# Side-chain substitutions in a minibinder for a DUF6922 protein

The target is a DUF6922 domain-containing protein from Pseudomonadota: MESVISSGIRPLFWDVDADRIDLVRNSDFVISRILEWTTPAALDWLEAHYSASRILEVNRSSRSISRRSRDFWNLWYGAAP

The starting binder has 92 residues: SLEDLIVAEVMDFAEKTFGGDKDIMKEVKKEGLKEIKKKAKKLKSSSDEDKPEILVEIFMLFFELFAEARGKASKKDFKKLFSDLDDIIEKQ

Backbone model:
């Protein structure tokens, strides 16, 4: 069975059935989780599947991302306030 | 030791990336090294369960240090450093 969420990052989705994650409908959730709990594999996967602008939009709006993480990802993507 | 391996990897990256800029390397060797050693010592003494979070702290700290020094390393280079540090931890 092929999963949309690769085996290397499935541990980040401990609280749901990763096989049921839809990358379009659940993008806010997927992006938020990776931004808060990032790993080298997760960051590579994230940037392979979503645009920088989409990632920044979620970073700005998500209620699941700590202020520390939000500030870091703004810097990473070069976002102006 | 794990501390020594982490510090060596970060400093090798810095030298390859910024070795031609004396002002940047002076700050790396002064402030950067101090902070990286502190995090590496914390990483060495932490449980295996806590190590991934401390690795992220090292990655974030190092990128923040070079965001102002800027321009000599791509994000791809920093992602490789992040991965290489993770590999060092996994080999413990």
């Amino acid at each position: 069975m092929e999963s949309v969420i690769s085996s290397g990052i499935r541990p980040l989705f401990w609280d749901v059935d990763a096989d049921r994650i839809d990358l379009v409908r659940n993008s806010d959730f997927v992006i938020s989780r990776i931004l808060e709990w990032t790993t080298p594999a997760a960051l590579d996967w994230l940037e392979a599947h979503y645009s920088a602008s989409r990632i920044l939009e979620v970073n700005r709006s998500s209620r699941s991302i700590s202020r520390r993480s939000r500030d870091f990802w703004n810097l990473w993507y070069g976002a102006a306030p | 030791s794990l501390e020594d391996l982490i510090v060596a990897e970060v400093m090798d990256f810095a030298e390859k990336t910024f070795g031609g800029d004396k002002d940047i390397m002076k700050e790396v060797k002064k402030e950067g090294l101090k902070e990286i050693k502190k995090k590496a010592k914390k990483l060495k003494s932490s449980s295996d369960e806590d190590k991934p979070e401390i690795l992220v702290e090292i990655f974030m700290l190092f990128f923040e240090l070079f965001a102002e020094a800027r321009g000599k390393a791509s994000k791809k280079d920093f992602k490789k450093l992040f991965s290489d540090l993770d590999d060092i931890i996994e080999k413990q």

The target's site combines a loop (Trp37 to Thr39), the helical residues flanking it, and a helical stretch from Arg68 to Trp76. The binder faces it with helices 3 and 4. All structures and binding outcomes here are computed, not measured. Each step makes one substitution in the binder and is compared with the best design so far.

## Step 1: Pro52 to Ile

Pro52, in helix 3, has no lasting target contact. Might Ile harm binding?

Prediction: Yes, binding worsens. Ile only grazes the target's Thr38 and Thr39, which does not explain the loss. Pro stays.

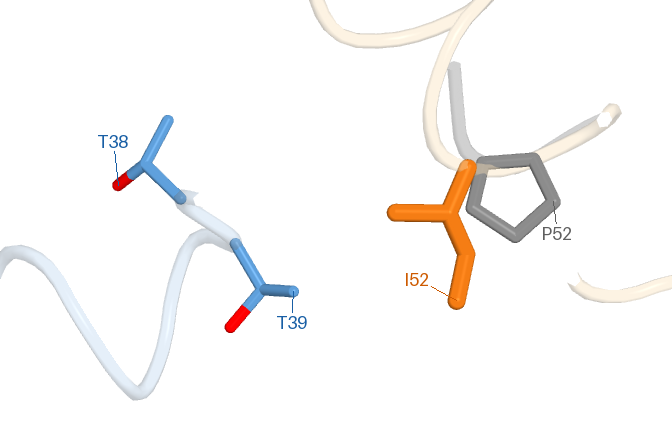
Pro52 to Ile near the target's Thr38 and Thr39, with the old side chain gray, the new one orange and target residues blue. Dashes in these pictures mark polar contacts in a single prediction; the text follows the consensus of the predictions, so the two can differ.

## Step 2: Glu53 to Lys

Glu53 also lacks a steady partner. Is Lys a help, a hindrance or neither?

Prediction: Neither, really. Lys touches the target's Trp37 but forms no salt bridge, so the reversed charge apparently goes unused. Glu stays.

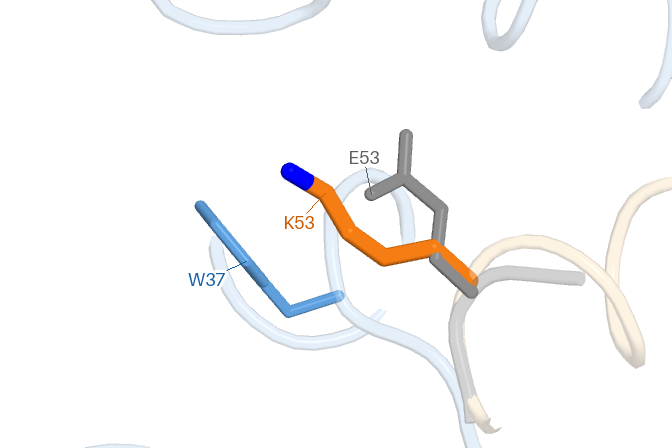
Glu53 to Lys beside the target's Trp37.

## Step 3: Asp86 to Ser

Asp86, in helix 4, rests against the target's Pro40. What happens to affinity with Ser?

Prediction: It holds about steady. Ser keeps that contact, suggesting the charge is dispensable. Asp stays.

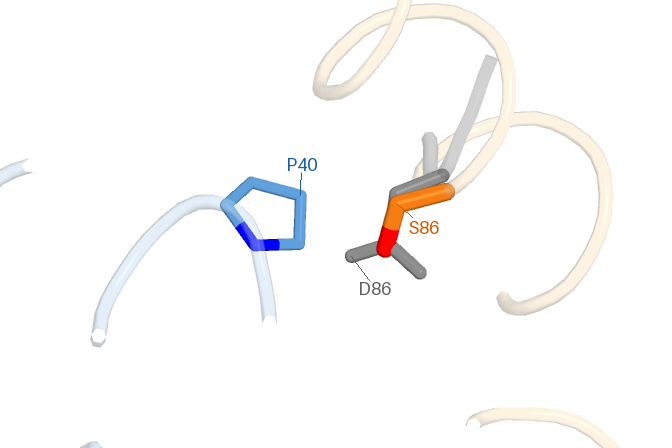
Asp86 to Ser beside the target's Pro40.

## Step 4: Met60 to Phe

Met60, in helix 3, lies against the target's Arg68 and Phe72. Should Phe worry us?

Prediction: No, binding improves. Phe keeps both partners and adds Ser69. Its rigid ring probably covers this partly aromatic surface better than flexible Met. Phe60 is carried forward.

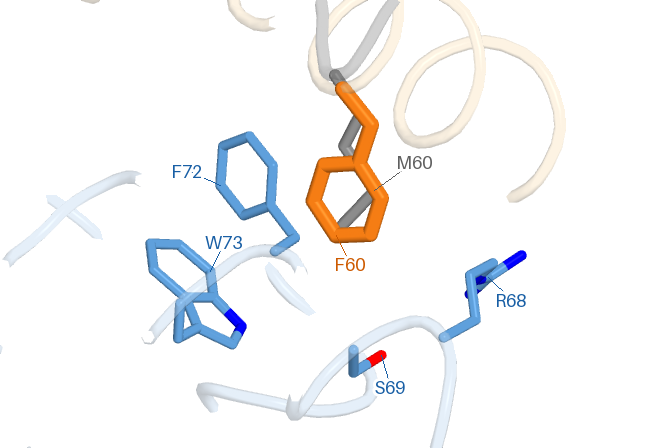
Met60 to Phe among the target's Arg68, Ser69, Phe72 and Trp73.

## Step 5: Glu64 to Val

Glu64, one turn along, touches the target's Leu75. What is the verdict on Val?

Prediction: A hindrance. Val still meets Leu75, but it may suit a helix less well, and it cannot attract the target's Arg68, Glu's salt-bridge partner in the starting design. Glu stays.

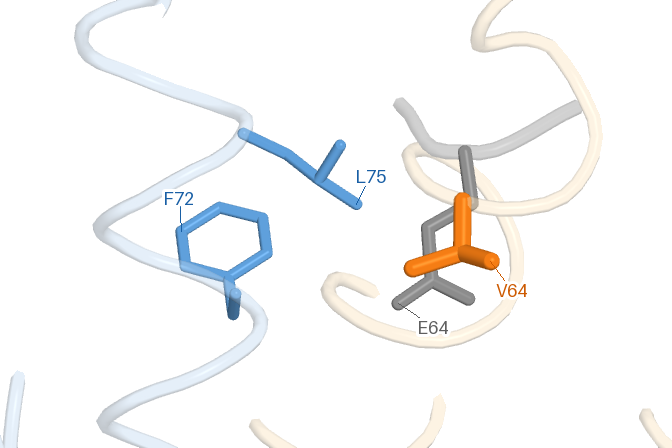
Glu64 to Val near the target's Phe72 and Leu75.

## Step 6: Asp86 to Glu

Asp86 still sits against the target's Pro40. How does affinity respond to a longer acid?

Prediction: It falls sharply, and the binder has no reliable placement. Since Ser is tolerated, length seems the likelier problem than charge. Asp stays.

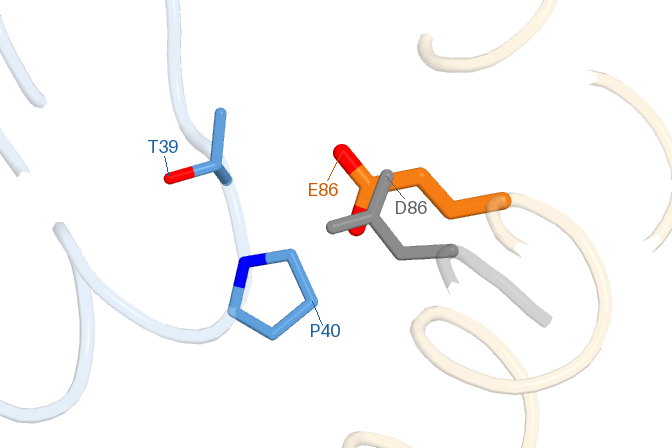
Asp86 to Glu near the target's Thr39 and Pro40.

## Step 7: Glu64 to Phe

Could a ring in place of Glu64, beside the target's Leu75, damage binding?

Prediction: Yes, severely. Phe reaches the target's Asp71, Phe72 and Leu75. The binder's Phe60 gains the target's Thr38, while its Phe59 loses Leu43. Like Val, Phe removes the charge, and its bulk may also shift the helix. Glu stays.

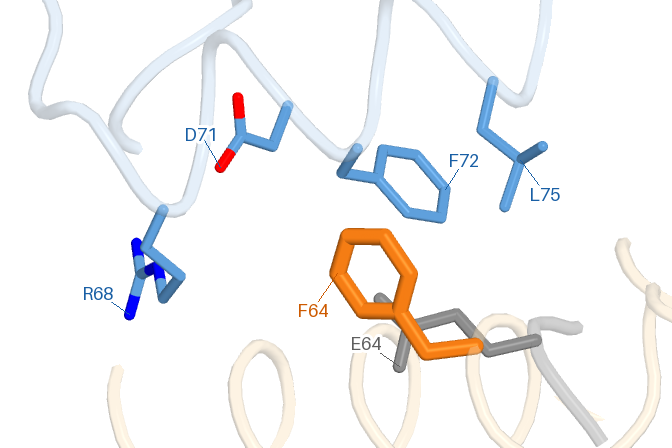
Glu64 to Phe among the target's Arg68, Asp71, Phe72 and Leu75.

## Step 8: Lys75 to Val

The binder's Lys75, in helix 4, hydrogen-bonds to the target backbone at Trp76 and Ala79 and touches both residues and Pro81. Does Val help or hinder?

Prediction: It hinders. Only the Trp76 contact survives. Lys probably matters because its long chain brings an amine to backbone carbonyls near the helix end. Lys stays.

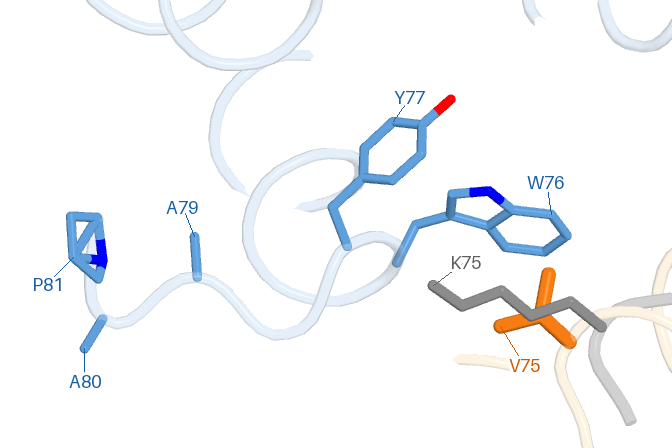
Lys75 to Val near the target's Trp76, Ala79 and Pro81.

## Step 9: Phe82 to Tyr

Phe82, in helix 4, covers the target's Thr38, Thr39 and Pro40. What does Tyr do to affinity?

Prediction: Affinity drops steeply, leaving no dependable model of the complex. The added hydroxyl may lack room or a hydrogen-bond partner. Phe stays.

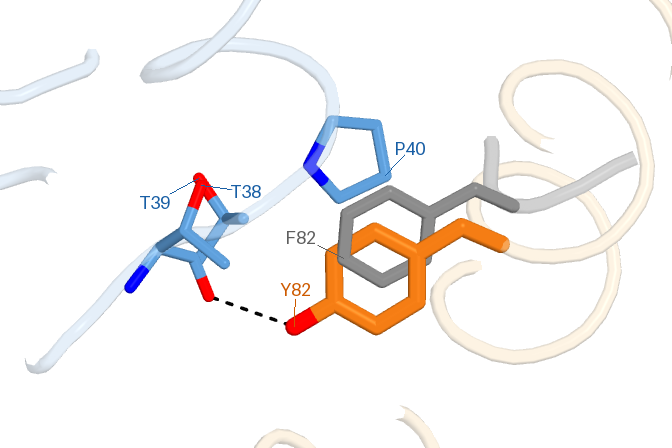
Phe82 to Tyr at the target's Thr38, Thr39 and Pro40.

## Step 10: Phe59 to Val

Phe59, in helix 3, nestles among the target's Leu43, Phe72 and Trp76. Is Val a risk?

Prediction: Yes, binding is far worse, and the binder's position becomes uncertain. Val is probably too small to fill this hydrophobic patch. Phe stays.

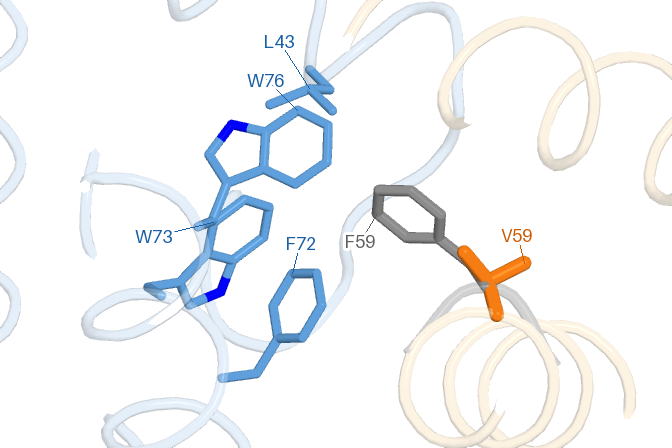
Phe59 to Val among the target's Leu43, Phe72 and Trp76.

## Step 11: Ser83 to Glu

Ser83, in helix 4, touches the target's Pro40. Is Glu useful, harmful or neutral?

Prediction: Harmful. The Pro40 contact remains, so contacts do not explain it. As at position 86, a long acid may fit poorly here. Ser stays.

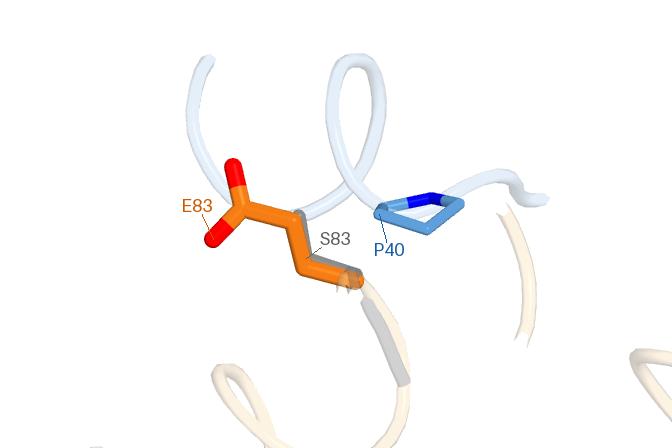
Ser83 to Glu beside the target's Pro40.

## Step 12: Phe60 to Lys

Phe60 spans the target's Arg68, Ser69 and Phe72. Where does affinity go with Lys?

Prediction: Far down. Lys keeps only Phe72, and the binder's Phe59 loses the target's Leu43. Lys covers less of the surface than Met or Phe and may be repelled by Arg68. Phe stays.

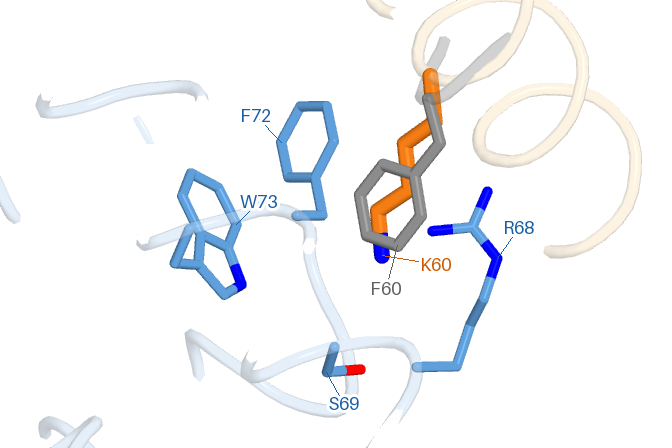
Phe60 to Lys near the target's Arg68, Ser69 and Phe72.

## Step 13: Val56 to Gln

Val56, in helix 3, touches the target's Thr38. Might polar Gln spoil binding?

Prediction: No, it enhances it. Gln lies against the target's Trp37 and Thr38 and hydrogen-bonds to Thr38 and the Glu36 backbone, likely satisfying polar groups that Val cannot. The binder's Glu53, Glu64 and Ala67 also gain contact with the target's Trp37, Phe72 and Leu75, respectively. Gln56 is carried forward.

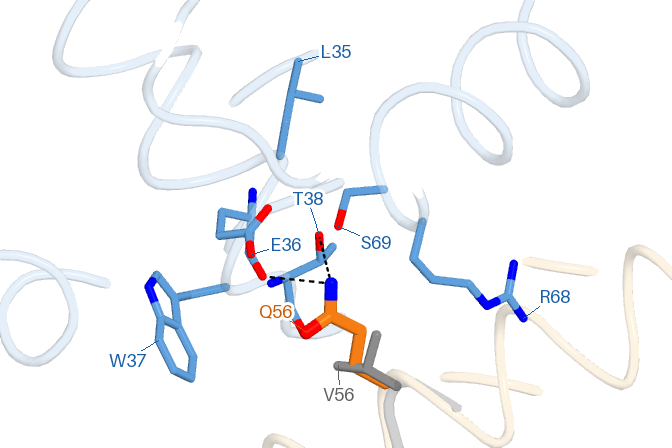
Val56 to Gln beside the target's Glu36, Trp37 and Thr38.

## Step 14: Pro52 to Ile

Pro52 still has no persistent partner. With Phe60 and Gln56 present, what is the verdict on Ile?

Prediction: A hindrance again. Ile now meets the target's Trp37 and Thr39, the binder's Glu49 reaches Trp37, and its Glu57 pairs with the target's Arg68. These gains do not explain the loss; Pro may help shape the start of helix 3. Pro stays.

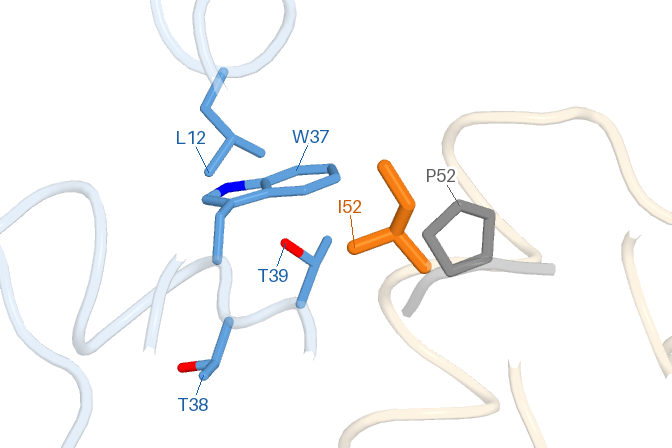
Pro52 to Ile near the target's Trp37, Thr38 and Thr39.

## Step 15: Phe82 to Leu

Phe82 lies across the target's Thr38, Thr39 and Pro40. What happens to affinity with Leu?

Prediction: It plunges, and no trustworthy arrangement emerges. Leu is hydrophobic too, so the flat ring's shape probably matters. Phe stays.

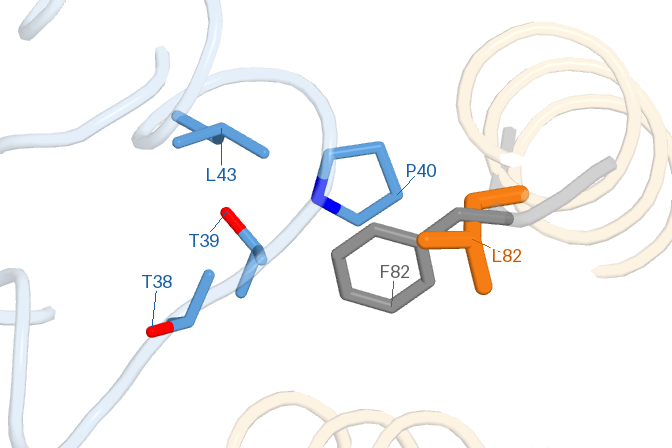
Phe82 to Leu at the target's Thr38, Thr39 and Pro40.

## Step 16: Phe82 to Ile

Should we be wary of Ile replacing Phe82 against that same target stretch?

Prediction: Yes, binding is far worse, again without a reliable placement. Together, Tyr, Leu and Ile suggest a close fit around an unmodified phenyl ring. Phe stays.

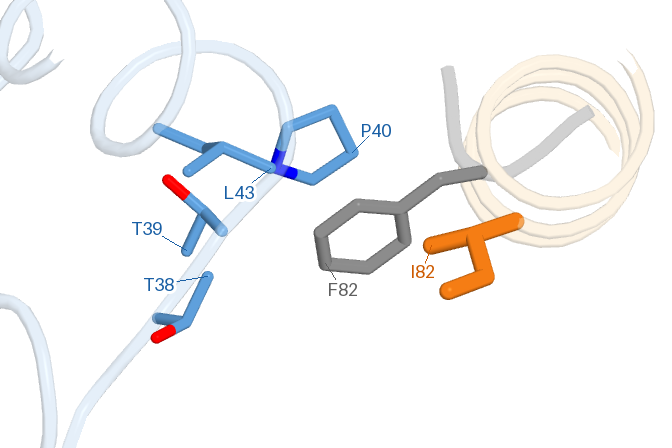
Phe82 to Ile at the target's Thr38, Thr39 and Pro40.

## Step 17: Gln56 to His

Gln56 touches the target's Trp37 and hydrogen-bonds to Thr38 and the Glu36 backbone. Does His help, hinder or neither?

Prediction: It hinders greatly. His merely touches Thr38, without hydrogen bonds. Polarity alone seems insufficient, as the stiff ring probably cannot match the amide's reach and geometry. Gln stays.

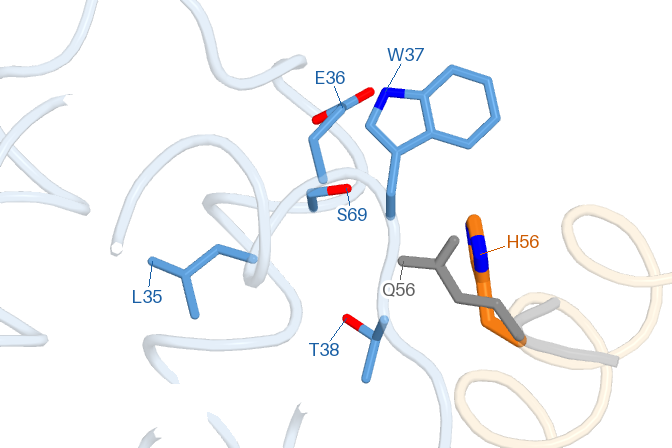
Gln56 to His beside the target's Glu36, Trp37 and Thr38.

## Step 18: Phe59 to Leu

Phe59 contacts the target's Leu43, Phe72 and Trp76. How does affinity fare with Leu?

Prediction: It falls sharply. Leu holds no steady contact. The binder's Glu53 also loses the target's Trp37, Gln56 its bond to Glu36, and Phe60 its contact with Ser69. Taken with Val, this suggests the ring seats the whole helix. Phe stays.

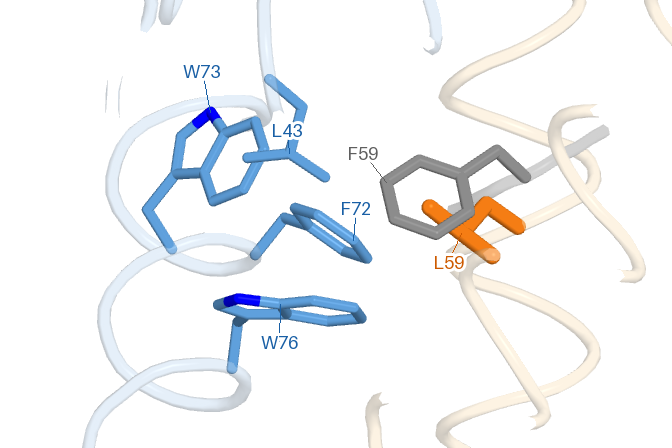
Phe59 to Leu among the target's Leu43, Phe72 and Trp76.

## Step 19: Glu53 to Lys

Glu53 now touches the target's Trp37. Could reversing its charge hurt binding in this setting?

Prediction: No, binding improves. Lys keeps Trp37 and forms a salt bridge and a backbone hydrogen bond with the target's Glu36. The binder's Gln56 gains a bond to the target's Leu35 backbone, while its Phe63 touches the target's Ala79 and its Lys75 bonds to that residue's backbone. This substitution was neutral earlier, so Gln56, Phe60 or both may position Lys to reach Glu36. Lys53 is carried forward.

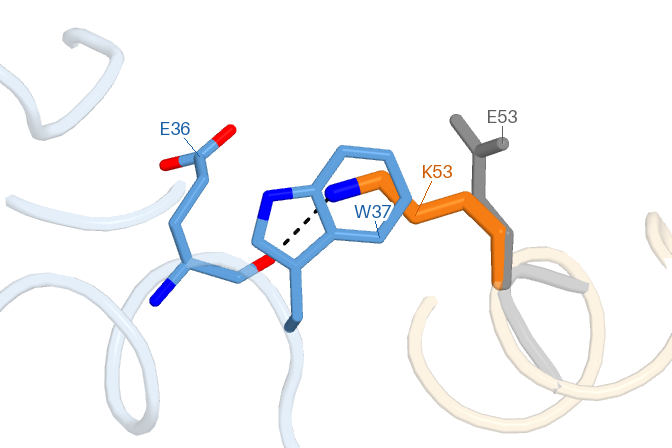
Glu53 to Lys beside the target's Glu36 and Trp37.

## The resulting design

The best design combines Met60 to Phe, Val56 to Gln and Glu53 to Lys. It is predicted to bind far better than the start, with a confidently modelled interface.

Its sequence is: SLEDLIVAEVMDFAEKTFGGDKDIMKEVKKEGLKEIKKKAKKLKSSSDEDKPKILQEIFFLFFELFAEARGKASKKDFKKLFSDLDDIIEKQ

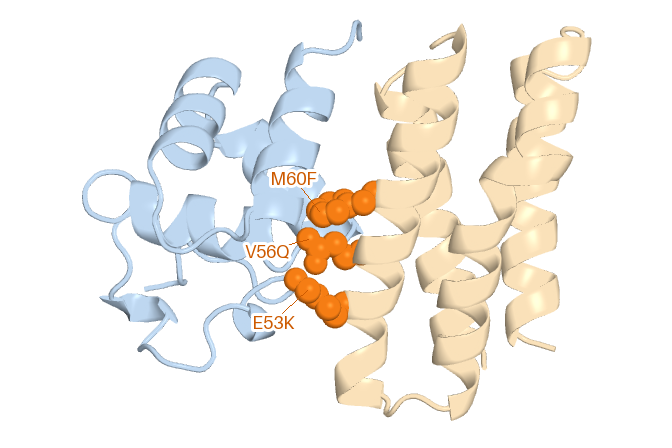
The whole final complex, with the target pale blue, the binder pale orange and the side chains that differ from the start as orange spheres.

## What this target wants

The predictions favor phenyl rings at binder positions 59, 60 and 82, facing the target's Leu43–Phe72–Trp76 patch, its Arg68-to-Trp73 surface and its Thr38-to-Pro40 stretch, respectively. The binder's Phe63 and Phe78 also meet the target's Trp76, and its Lys79 pairs with the target's Asp44 and Glu47, though these positions are untested.

Around the rings, the predictions favor well-placed polar groups: Gln56 for the target's Leu35-to-Thr38 segment, Lys53 for its Glu36 once Gln56 and Phe60 are present, Glu64 for its Arg68, and Lys75 for its backbone at Trp76 and Ala79. They also favor keeping Pro52 and short side chains at binder positions 83 and 86.

They disfavor smaller aliphatic residues at 59 or 82, Tyr at 82, Lys at 60, His at 56, Val or Phe at 64, Val at 75, and Glu at 83 or 86. Extra contacts alone do not ensure better predicted binding.